# Side-chain substitutions in a minibinder against a bacterial PIN domain nuclease

The target is a bacterial PIN domain nuclease: MIYLVDTNVLLRFVDRSHPLHSPIRVAIRKLRRDGHQLQVTSQNCVEFWNVFTRPIERNGFGLTPANADRLLRLIERLFPVLPDSPAVYQEWRRLVVTFNVSGVKVHDARLVAVMKVNNISRILTLNAADFMRYVSEGIVAIEPGTVDGESI

The starting design is a helical minibinder of 67 residues: GKEEIERAFEEMLETIEELSDEMTDENFEEIFLIFFAAIDSKDEDEIYALIAKFARAAARVRAEIAQ

Modelled complex:
């Protein structure tokens, strides 16, 4: 089964000092051992680049673009990028109207649109609550801490 | 210095790319995280230590592949 990896998981995956780094590594290893595939979207890559090159004083990683490129090439190796599709915009338009989505929450709706177009139901995220409105669309949001159970 | 460190980063990336198709996902993840720690560090002594740690991890992976 394919799991979409949310940007917030990717950021803590690379940040060894964060308390959630270890649970995220454990979750990713278990999903891979269980035969699941982990993928990202172009949106995740753009968000990743933004945070990596953002100054440290503005809660970023302060990397140069050259280092962000090196890192992103390797991230794409670990988490292949789902193809862009013209259908995503129309699906996103449907979702934001259907669920009355506004403000910054439109970005999560766009991730769900990519999932719907690609027939992906599972997303690994630190904020599963942000995806609860999409349960009726078949979306299952999973937090890393819930992955290491034997019933998964 | 800075130029030496940048060269080391390119060599580390080349090593990862060289080995990537032959190593397990778990080994790739380990080596990747050492590389990320090195490019994220602001402390030159720490960067050199991480470059050395990378070299040891890469050597272990090469030995596993040769087996």
């Amino acid at each position: 089964m394919i799991y979409l990896v949310d940007t917030n998981v990717l950021l803590r995956f690379v940040d060894r000092s964060h308390p959630l780094h270890s649970p995220i590594r454990v979750a990713i290893r278990k999903l891979r051992r269980d035969g699941h595939q982990l993928q990202v979207t172009s949106q995740n890559c753009v968000e990743f680049w933004n945070v990596f090159t953002r100054p440290i004083e503005r809660n970023g990683f302060g990397l140069t673009p050259a280092n962000a490129d090196r890192l992103l090439r390797l991230i794409e190796r670990l988490f292949p990028v789902l193809p862009d599709s013209p259908a995503v915009y129309q699906e996103w338009r449907r979702l934001v109207v259907t669920f009355n989505v506004s403000g910054v929450k439109v970005h999560d709706a766009r991730l769900v649109a990519v999932m719907k177009v690609n027939n992906i139901s599972r997303i690994l995220t630190l904020n599963a609550a942000d995806f609860m409105r999409y349960v009726s669309e078949g979306i299952v949001a999973i937090e890393p801490g819930t992955v290491d159970g034997e019933s998964i | 210095g800075k130029e030496e460190i940048e060269r080391a980063f390119e060599e580390m990336l080349e090593t990862i790319e060289e080995l990537s198709d032959e190593m397990t996902d778990e080994n790739f993840e380990e080596i990747f995280l050492i590389f990320f720690a090195a490019i994220d560090s602001k402390d030159e002594d720490e960067i050199y230590a991480l470059i050395a740690k990378f070299a040891r991890a890469a050597a272990r992976v090469r030995a596993e592949i040769a087996q």

The site on the target is a largely helical surface. Its hydrophobic center includes Phe13, Val14, Leu71, Leu74 and Leu78, with Phe52, Phe61 and Leu63 alongside. Around it lie the target's positively charged Arg16, Arg25, Arg29, Arg32, Arg70, Arg73 and Arg77. Helix 2 of the binder covers the center, while helix 1 runs beside target Arg70, Arg73 and Leu74.

The structures and the effects on binding described here are predictions, not measurements, and may be mistaken. Each step is compared with the parent sequence, meaning the best design up to that point.

## Glu29→Gly and Glu30→Asp

Together, Glu29→Gly and Glu30→Asp in helix 2 are computed to be unfavorable. In the parent, binder Glu29 rests against target Phe13 and forms salt bridges with Arg25 and Arg29, while binder Glu30 only grazes Arg25.

The variant cannot be placed reliably on the target, so its contacts are unknown. Glycine removes the carboxylate, and both new residues suit a helix less well than glutamate. Either effect could contribute, and neither substitution is kept.

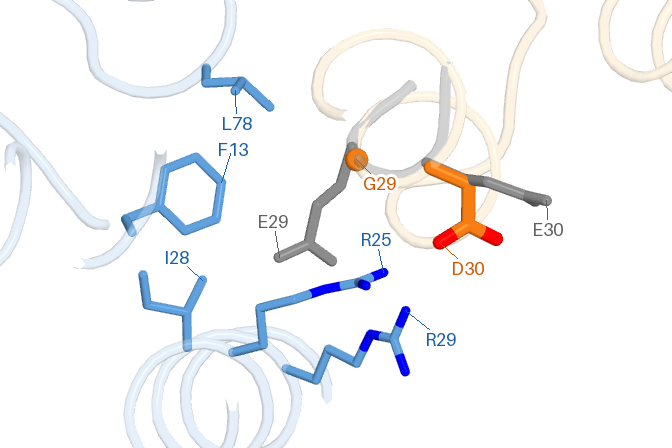
Glu29→Gly and Glu30→Asp overlaid on the parent's pose, with old side chains in gray, new ones in orange and target Phe13, Arg25 and Arg29 in blue. Here and below, any dashes link polar atoms that lie close in one sampled model; the text goes by what most predictions agree on, which may be fewer bonds.

## Asp25→Tyr

Asp25→Tyr, also in helix 2, is computed to be favorable. The aspartate forms a salt bridge with target Arg32, whereas the tyrosine lies against that arginine. Binder Glu29 shifts a salt bridge from target Arg25 to Arg32, and binder Leu33 reaches target Val14.

An aromatic ring offers arginine a broad surface, which may be worth more here than a charge pair. Tyr25 joins the parent sequence.

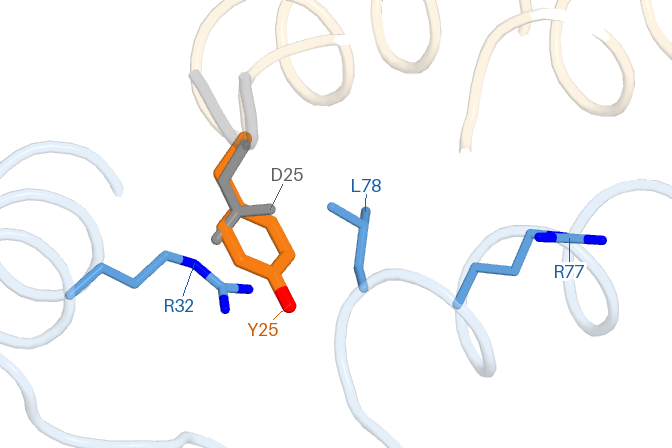
Asp25→Tyr beside target Arg32, Arg77 and Leu78.

## Tyr25→Glu

Putting an acid back with Tyr25→Glu is computed to be unfavorable. The glutamate both touches target Arg32 and pairs with its charge, and binder Glu29 recovers its bridge to target Arg25. However, packing is lost elsewhere, including between binder Phe28 and target Leu74.

Charge pairing at this position apparently does not make up for the ring, so the tyrosine stays.

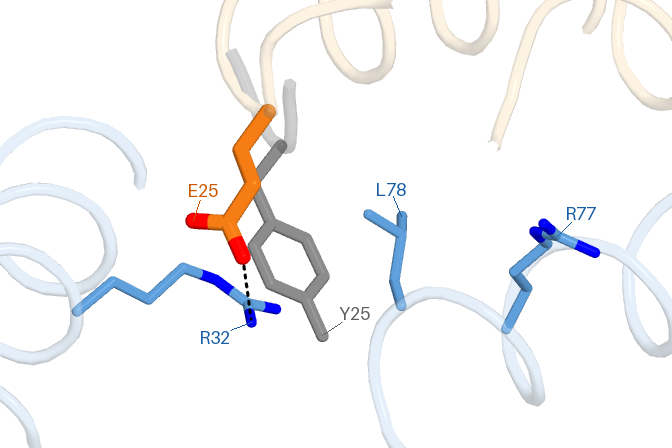
Tyr25→Glu with target Arg32, Arg77 and Leu78.

## Phe32→Ile

In the middle of helix 2, Phe32→Ile is computed to be neutral. The phenylalanine spreads across target Phe13, Val14, Leu71, Leu74, Ile75 and Leu78, while the smaller isoleucine reaches only Leu74 and Leu78.

New salt bridges, from binder Glu29 to target Arg25 and from binder Glu30 to target Arg16, may offset the loss. A residue with many neighbors can evidently be replaceable, but with no gain the parent keeps Phe32.

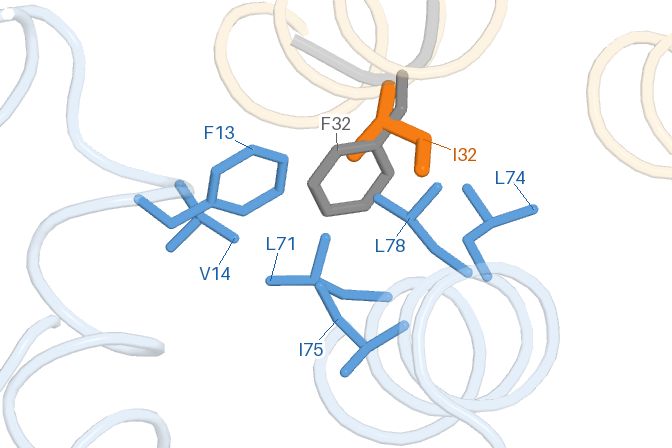
Phe32→Ile among target Phe13, Val14, Leu71, Leu74, Ile75 and Leu78.

## Glu17→His

On helix 1, the substitution Glu17→His is computed to be unfavorable. Binder Glu17 forms a salt bridge with target Arg73, and the histidine makes no lasting contact with the target.

Histidine is mostly uncharged at neutral pH, so the likely cost is the charge pair that glutamate makes in this pose. Glu17 is retained.

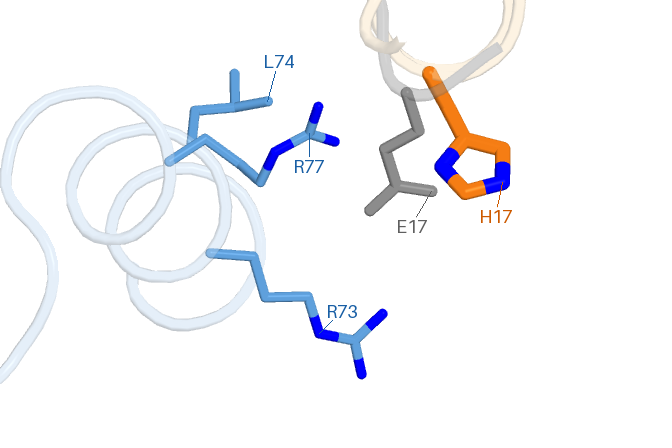
Glu17→His near target Arg73, Leu74 and Arg77.

## Glu17→Gln and Tyr25→Gln

Combining Glu17→Gln with Tyr25→Gln is computed to be strongly unfavorable. Binder Gln17 lacks the charge for a salt bridge with target Arg73 and finds no stable partner. Binder Gln25 still lies against target Arg32, but contacts fall away along helix 2, including those with target Val14 and Leu63.

Losing a charge pair and an aromatic surface together may explain the size of the effect, though their shares cannot be separated. The parent is unchanged.

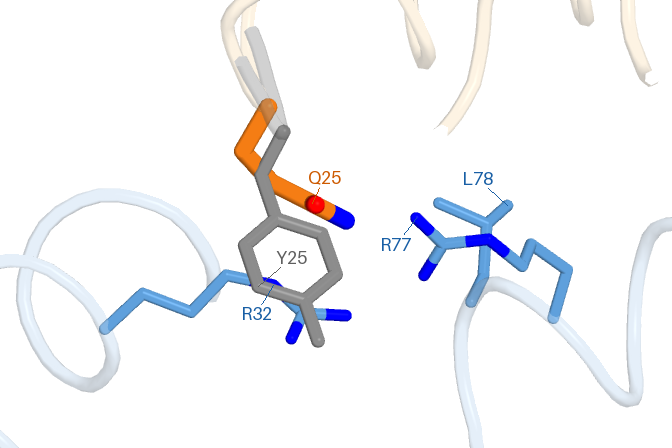
Tyr25→Gln with target Arg32, Arg77 and Leu78.

## Phe28→Leu

Phe28→Leu in helix 2 is computed to make little difference. The ring touches target Leu74, Arg77 and Leu78, and leucine holds on to Arg77 and Leu78 while falling short of Leu74.

A somewhat smaller hydrophobic side chain seems adequate here, but it offers no advantage and Phe28 remains.

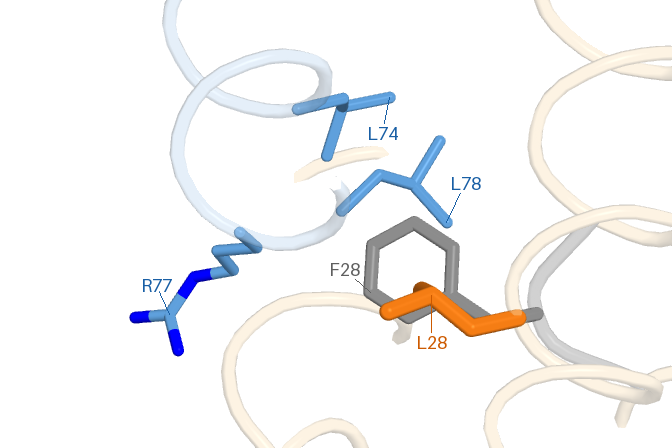
Phe28→Leu against target Leu74, Arg77 and Leu78.

## Phe32→Leu and Asp40→Thr

The helix 2 pair Phe32→Leu and Asp40→Thr is computed to be favorable. Binder Leu32 only skims the hydrophobic center that phenylalanine covers. Binder Thr40 settles against target Phe61, which the aspartate hardly reaches. Helix 1 contacts also rearrange, with target Arg70 gaining a salt bridge to binder Glu17 and losing that to binder Glu6.

Threonine is uncharged and carries a methyl group, so it plausibly suits the target's nonpolar loop better than aspartate. Neither substitution is tested alone, so the credit belongs to the pair, and both are carried forward.

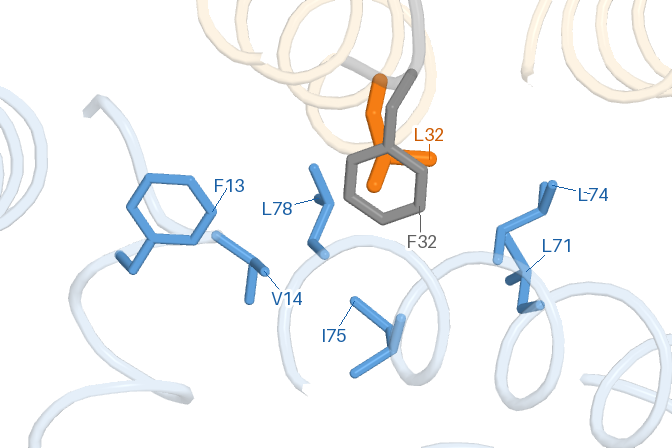
Phe32→Leu among target Phe13, Val14, Leu71, Leu74, Ile75 and Leu78.

## Glu14→Gln

Removing a charge from helix 1 with Glu14→Gln is computed to be neutral. Both side chains merely brush target Arg70, so there is probably little interaction to lose. The parent keeps Glu14.

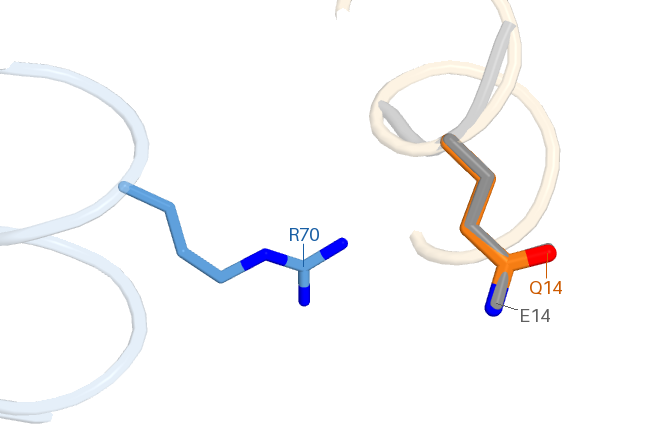
Glu14→Gln near target Arg70.

## Leu33→Asp

Leu33→Asp in helix 2 is computed to be strongly favorable. The leucine contacts target Phe13, Val14, His21 and Arg25. The aspartate instead sits against target Arg16 and forms a salt bridge with Arg25.

The binder also shifts on the target. Its Phe9 now meets target Asn67 and Arg70, and its Glu6 regains the bridge to Arg70, while its Glu17 and Glu26 lose bridges to target Arg70 and Arg29, respectively.

Position 33 lies where the hydrophobic center meets the basic rim, and an acid appears to suit that boundary, although the new pose may supply part of the gain. Asp33 enters the parent sequence.

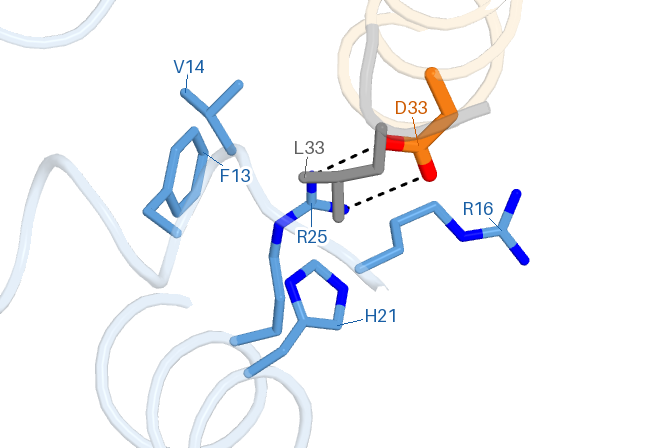
Leu33→Asp with target Phe13, Val14, Arg16, His21 and Arg25.

## Glu6→Ile and Leu32→Ile

Made together, Glu6→Ile in helix 1 and Leu32→Ile in helix 2 are computed to be unfavorable. At binder position 6, the salt bridge with target Arg70 gives way to a glancing contact. Binder Ile32 touches target Phe13 and Leu74, as leucine does in the shifted pose, but binder Leu13 loses hold of target Arg73 and Leu74.

The missing charge pair is a plausible cause, though a β-branched residue at position 32 could also disturb the packing. Neither is adopted.

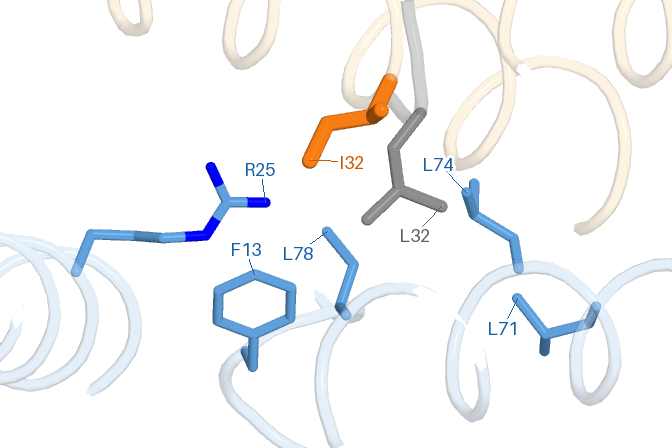
Leu32→Ile with target Phe13, Arg25, Leu71, Leu74 and Leu78.

## Glu17→Gln and Ile39→Met

The joint effect of Glu17→Gln and Ile39→Met is computed to be neutral. In this parent, binder Glu17 leans on target Arg77 without a salt bridge, which may be why glutamine is tolerated despite making only faint contact.

On helix 2, methionine keeps the isoleucine's contact with target Asn67 and trades Leu63 for Arg70 and Leu71. The substitutions could also be offsetting each other, and the parent stays as it is.

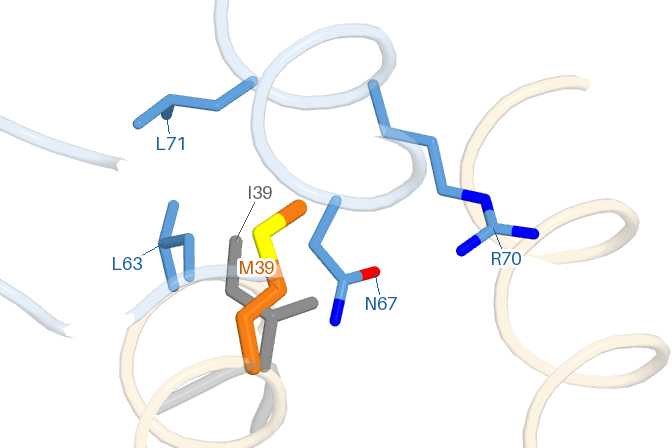
Ile39→Met beside target Leu63, Asn67, Arg70 and Leu71.

## Glu17→Ser

Glu17→Ser alone is computed to be neutral. The short serine scarcely reaches target Arg77, on which the glutamate rests.

Compared with Glu17→His, this suggests that the acid matters when it holds a salt bridge in the parent and much less when it does not. A position's value can depend on the pose. Glu17 is left in place.

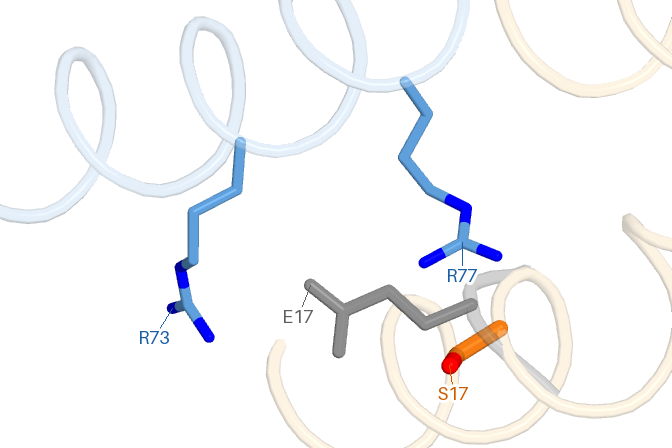
Glu17→Ser near target Arg73 and Arg77.

## Phe35→Ile

No appreciable change is computed for Phe35→Ile in helix 2. Phenylalanine contacts target Arg70 and Leu74, while isoleucine keeps only Leu74. Nonpolar contact with that leucine may be enough at this position. The parent retains Phe35.

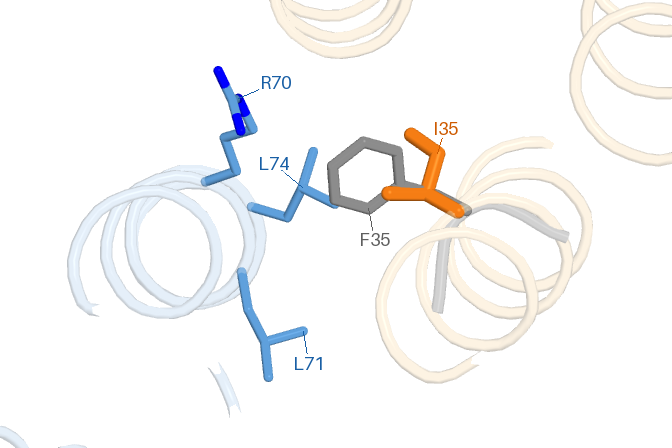
Phe35→Ile against target Arg70, Leu71 and Leu74.

## Tyr25→Ala

Removing the ring with Tyr25→Ala is computed to be unfavorable. In this parent the tyrosine lies against target Arg29, Arg32 and Leu78, whereas alanine has no persistent contact.

Aspartate and glutamate also fall short of tyrosine, which supports the inference that this position benefits from a large aromatic surface. Tyr25 stays.

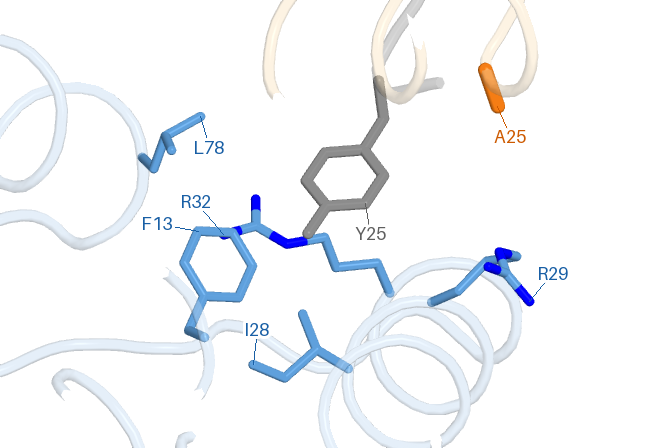
Tyr25→Ala with target Phe13, Ile28, Arg29, Arg32 and Leu78.

## Leu13→Val

In helix 1, Leu13→Val is computed to be favorable. Valine touches the same target residues as leucine, namely Arg70, Arg73 and Leu74, so its own contacts do not explain the gain.

Binder Glu6 does acquire a backbone hydrogen bond with target Arg70, perhaps because the shorter side chain lets helix 1 sit closer. Val13 becomes part of the parent sequence.

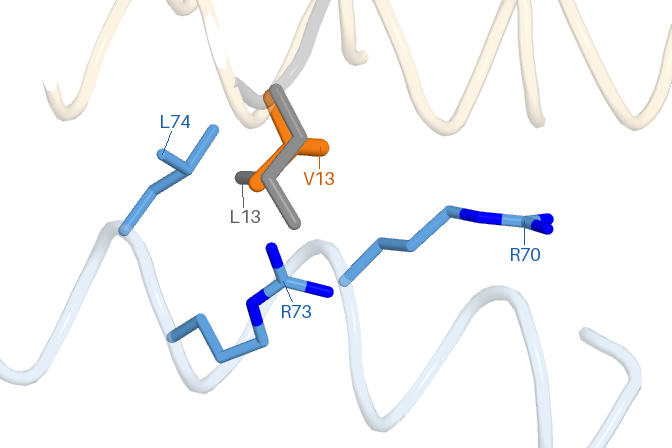
Leu13→Val beside target Arg70, Arg73 and Leu74.

## Phe9→Leu and Phe36→Val

Pairing Phe9→Leu in helix 1 with Phe36→Val in helix 2 is computed to be neutral. Binder Leu9 keeps target Arg70 but loses Asn67. Binder Val36 keeps target Val14 but no longer reaches Phe52, Phe61 or Leu71.

Binder Phe35 and Ile39 both pick up contact with target Leu71, so neighbors may be compensating for the smaller side chain. Neither substitution is carried forward.

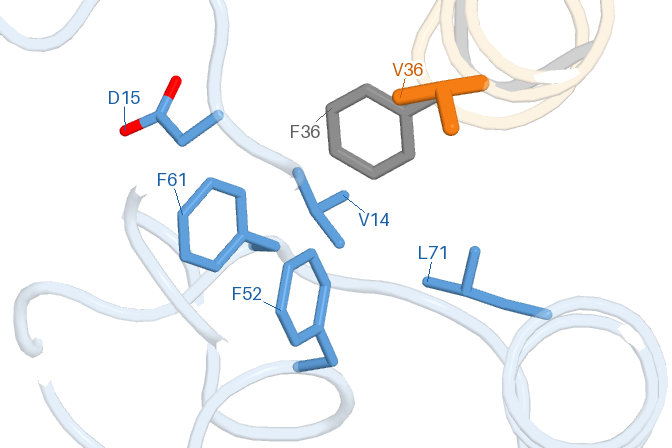
Phe36→Val among target Val14, Asp15, Phe52, Phe61 and Leu71.

## The resulting design

The best design overall carries Leu13→Val, Asp25→Tyr, Phe32→Leu, Leu33→Asp and Asp40→Thr, a set computed to be strongly favorable relative to the start. Its interface is predicted with confidence.

Final sequence: GKEEIERAFEEMVETIEELSDEMTYENFEEILDIFFAAITSKDEDEIYALIAKFARAAARVRAEIAQ

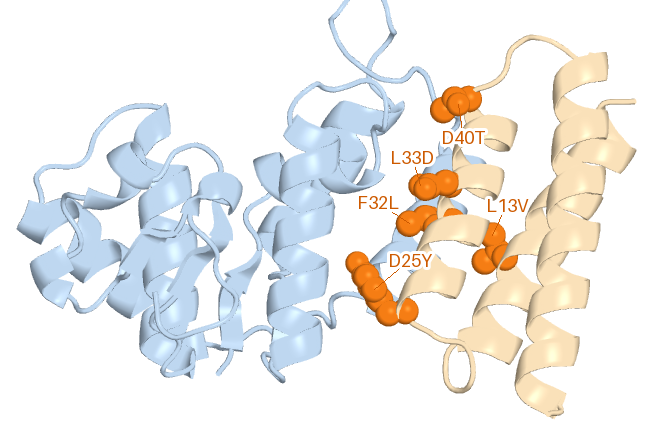
The final complex, with the target in pale blue, the binder in pale orange and side chains that differ from the start as orange spheres.

## What this target wants from a binder

The predictions favor a hydrophobic face on helix 2, bordered by acids. Binder Phe28, Leu32, Phe35, Phe36 and Ile39 cover the target's nonpolar surface, helped by Val13 and Ile16 from helix 1. Extra bulk is not always rewarded: smaller nonpolar residues are tolerated at binder positions 28, 32 and 35, and at 36 within a pair, and valine is preferred to leucine at 13. Leu32 and Thr40 are supported only in combination.

At the rim, the predictions favor tyrosine at binder position 25, against target Arg29, Arg32 and Leu78, and especially aspartate at 33, beside target Arg16 and Arg25. In the final model, binder Glu29 pairs with target Arg25 and Arg29, while binder Glu6, Glu10 and Glu17 engage the patch formed by target Arg70 and Arg73.

The predictions argue against giving up the ring at position 25 or returning to leucine at 33, and generally against stripping acids from positions 6, 17 and 29 while they hold salt bridges, although the evidence at 6 and 29 comes from paired substitutions. A nearby arginine does not by itself call for an acid, since aspartate is favored at binder position 33 and loses to tyrosine at position 25.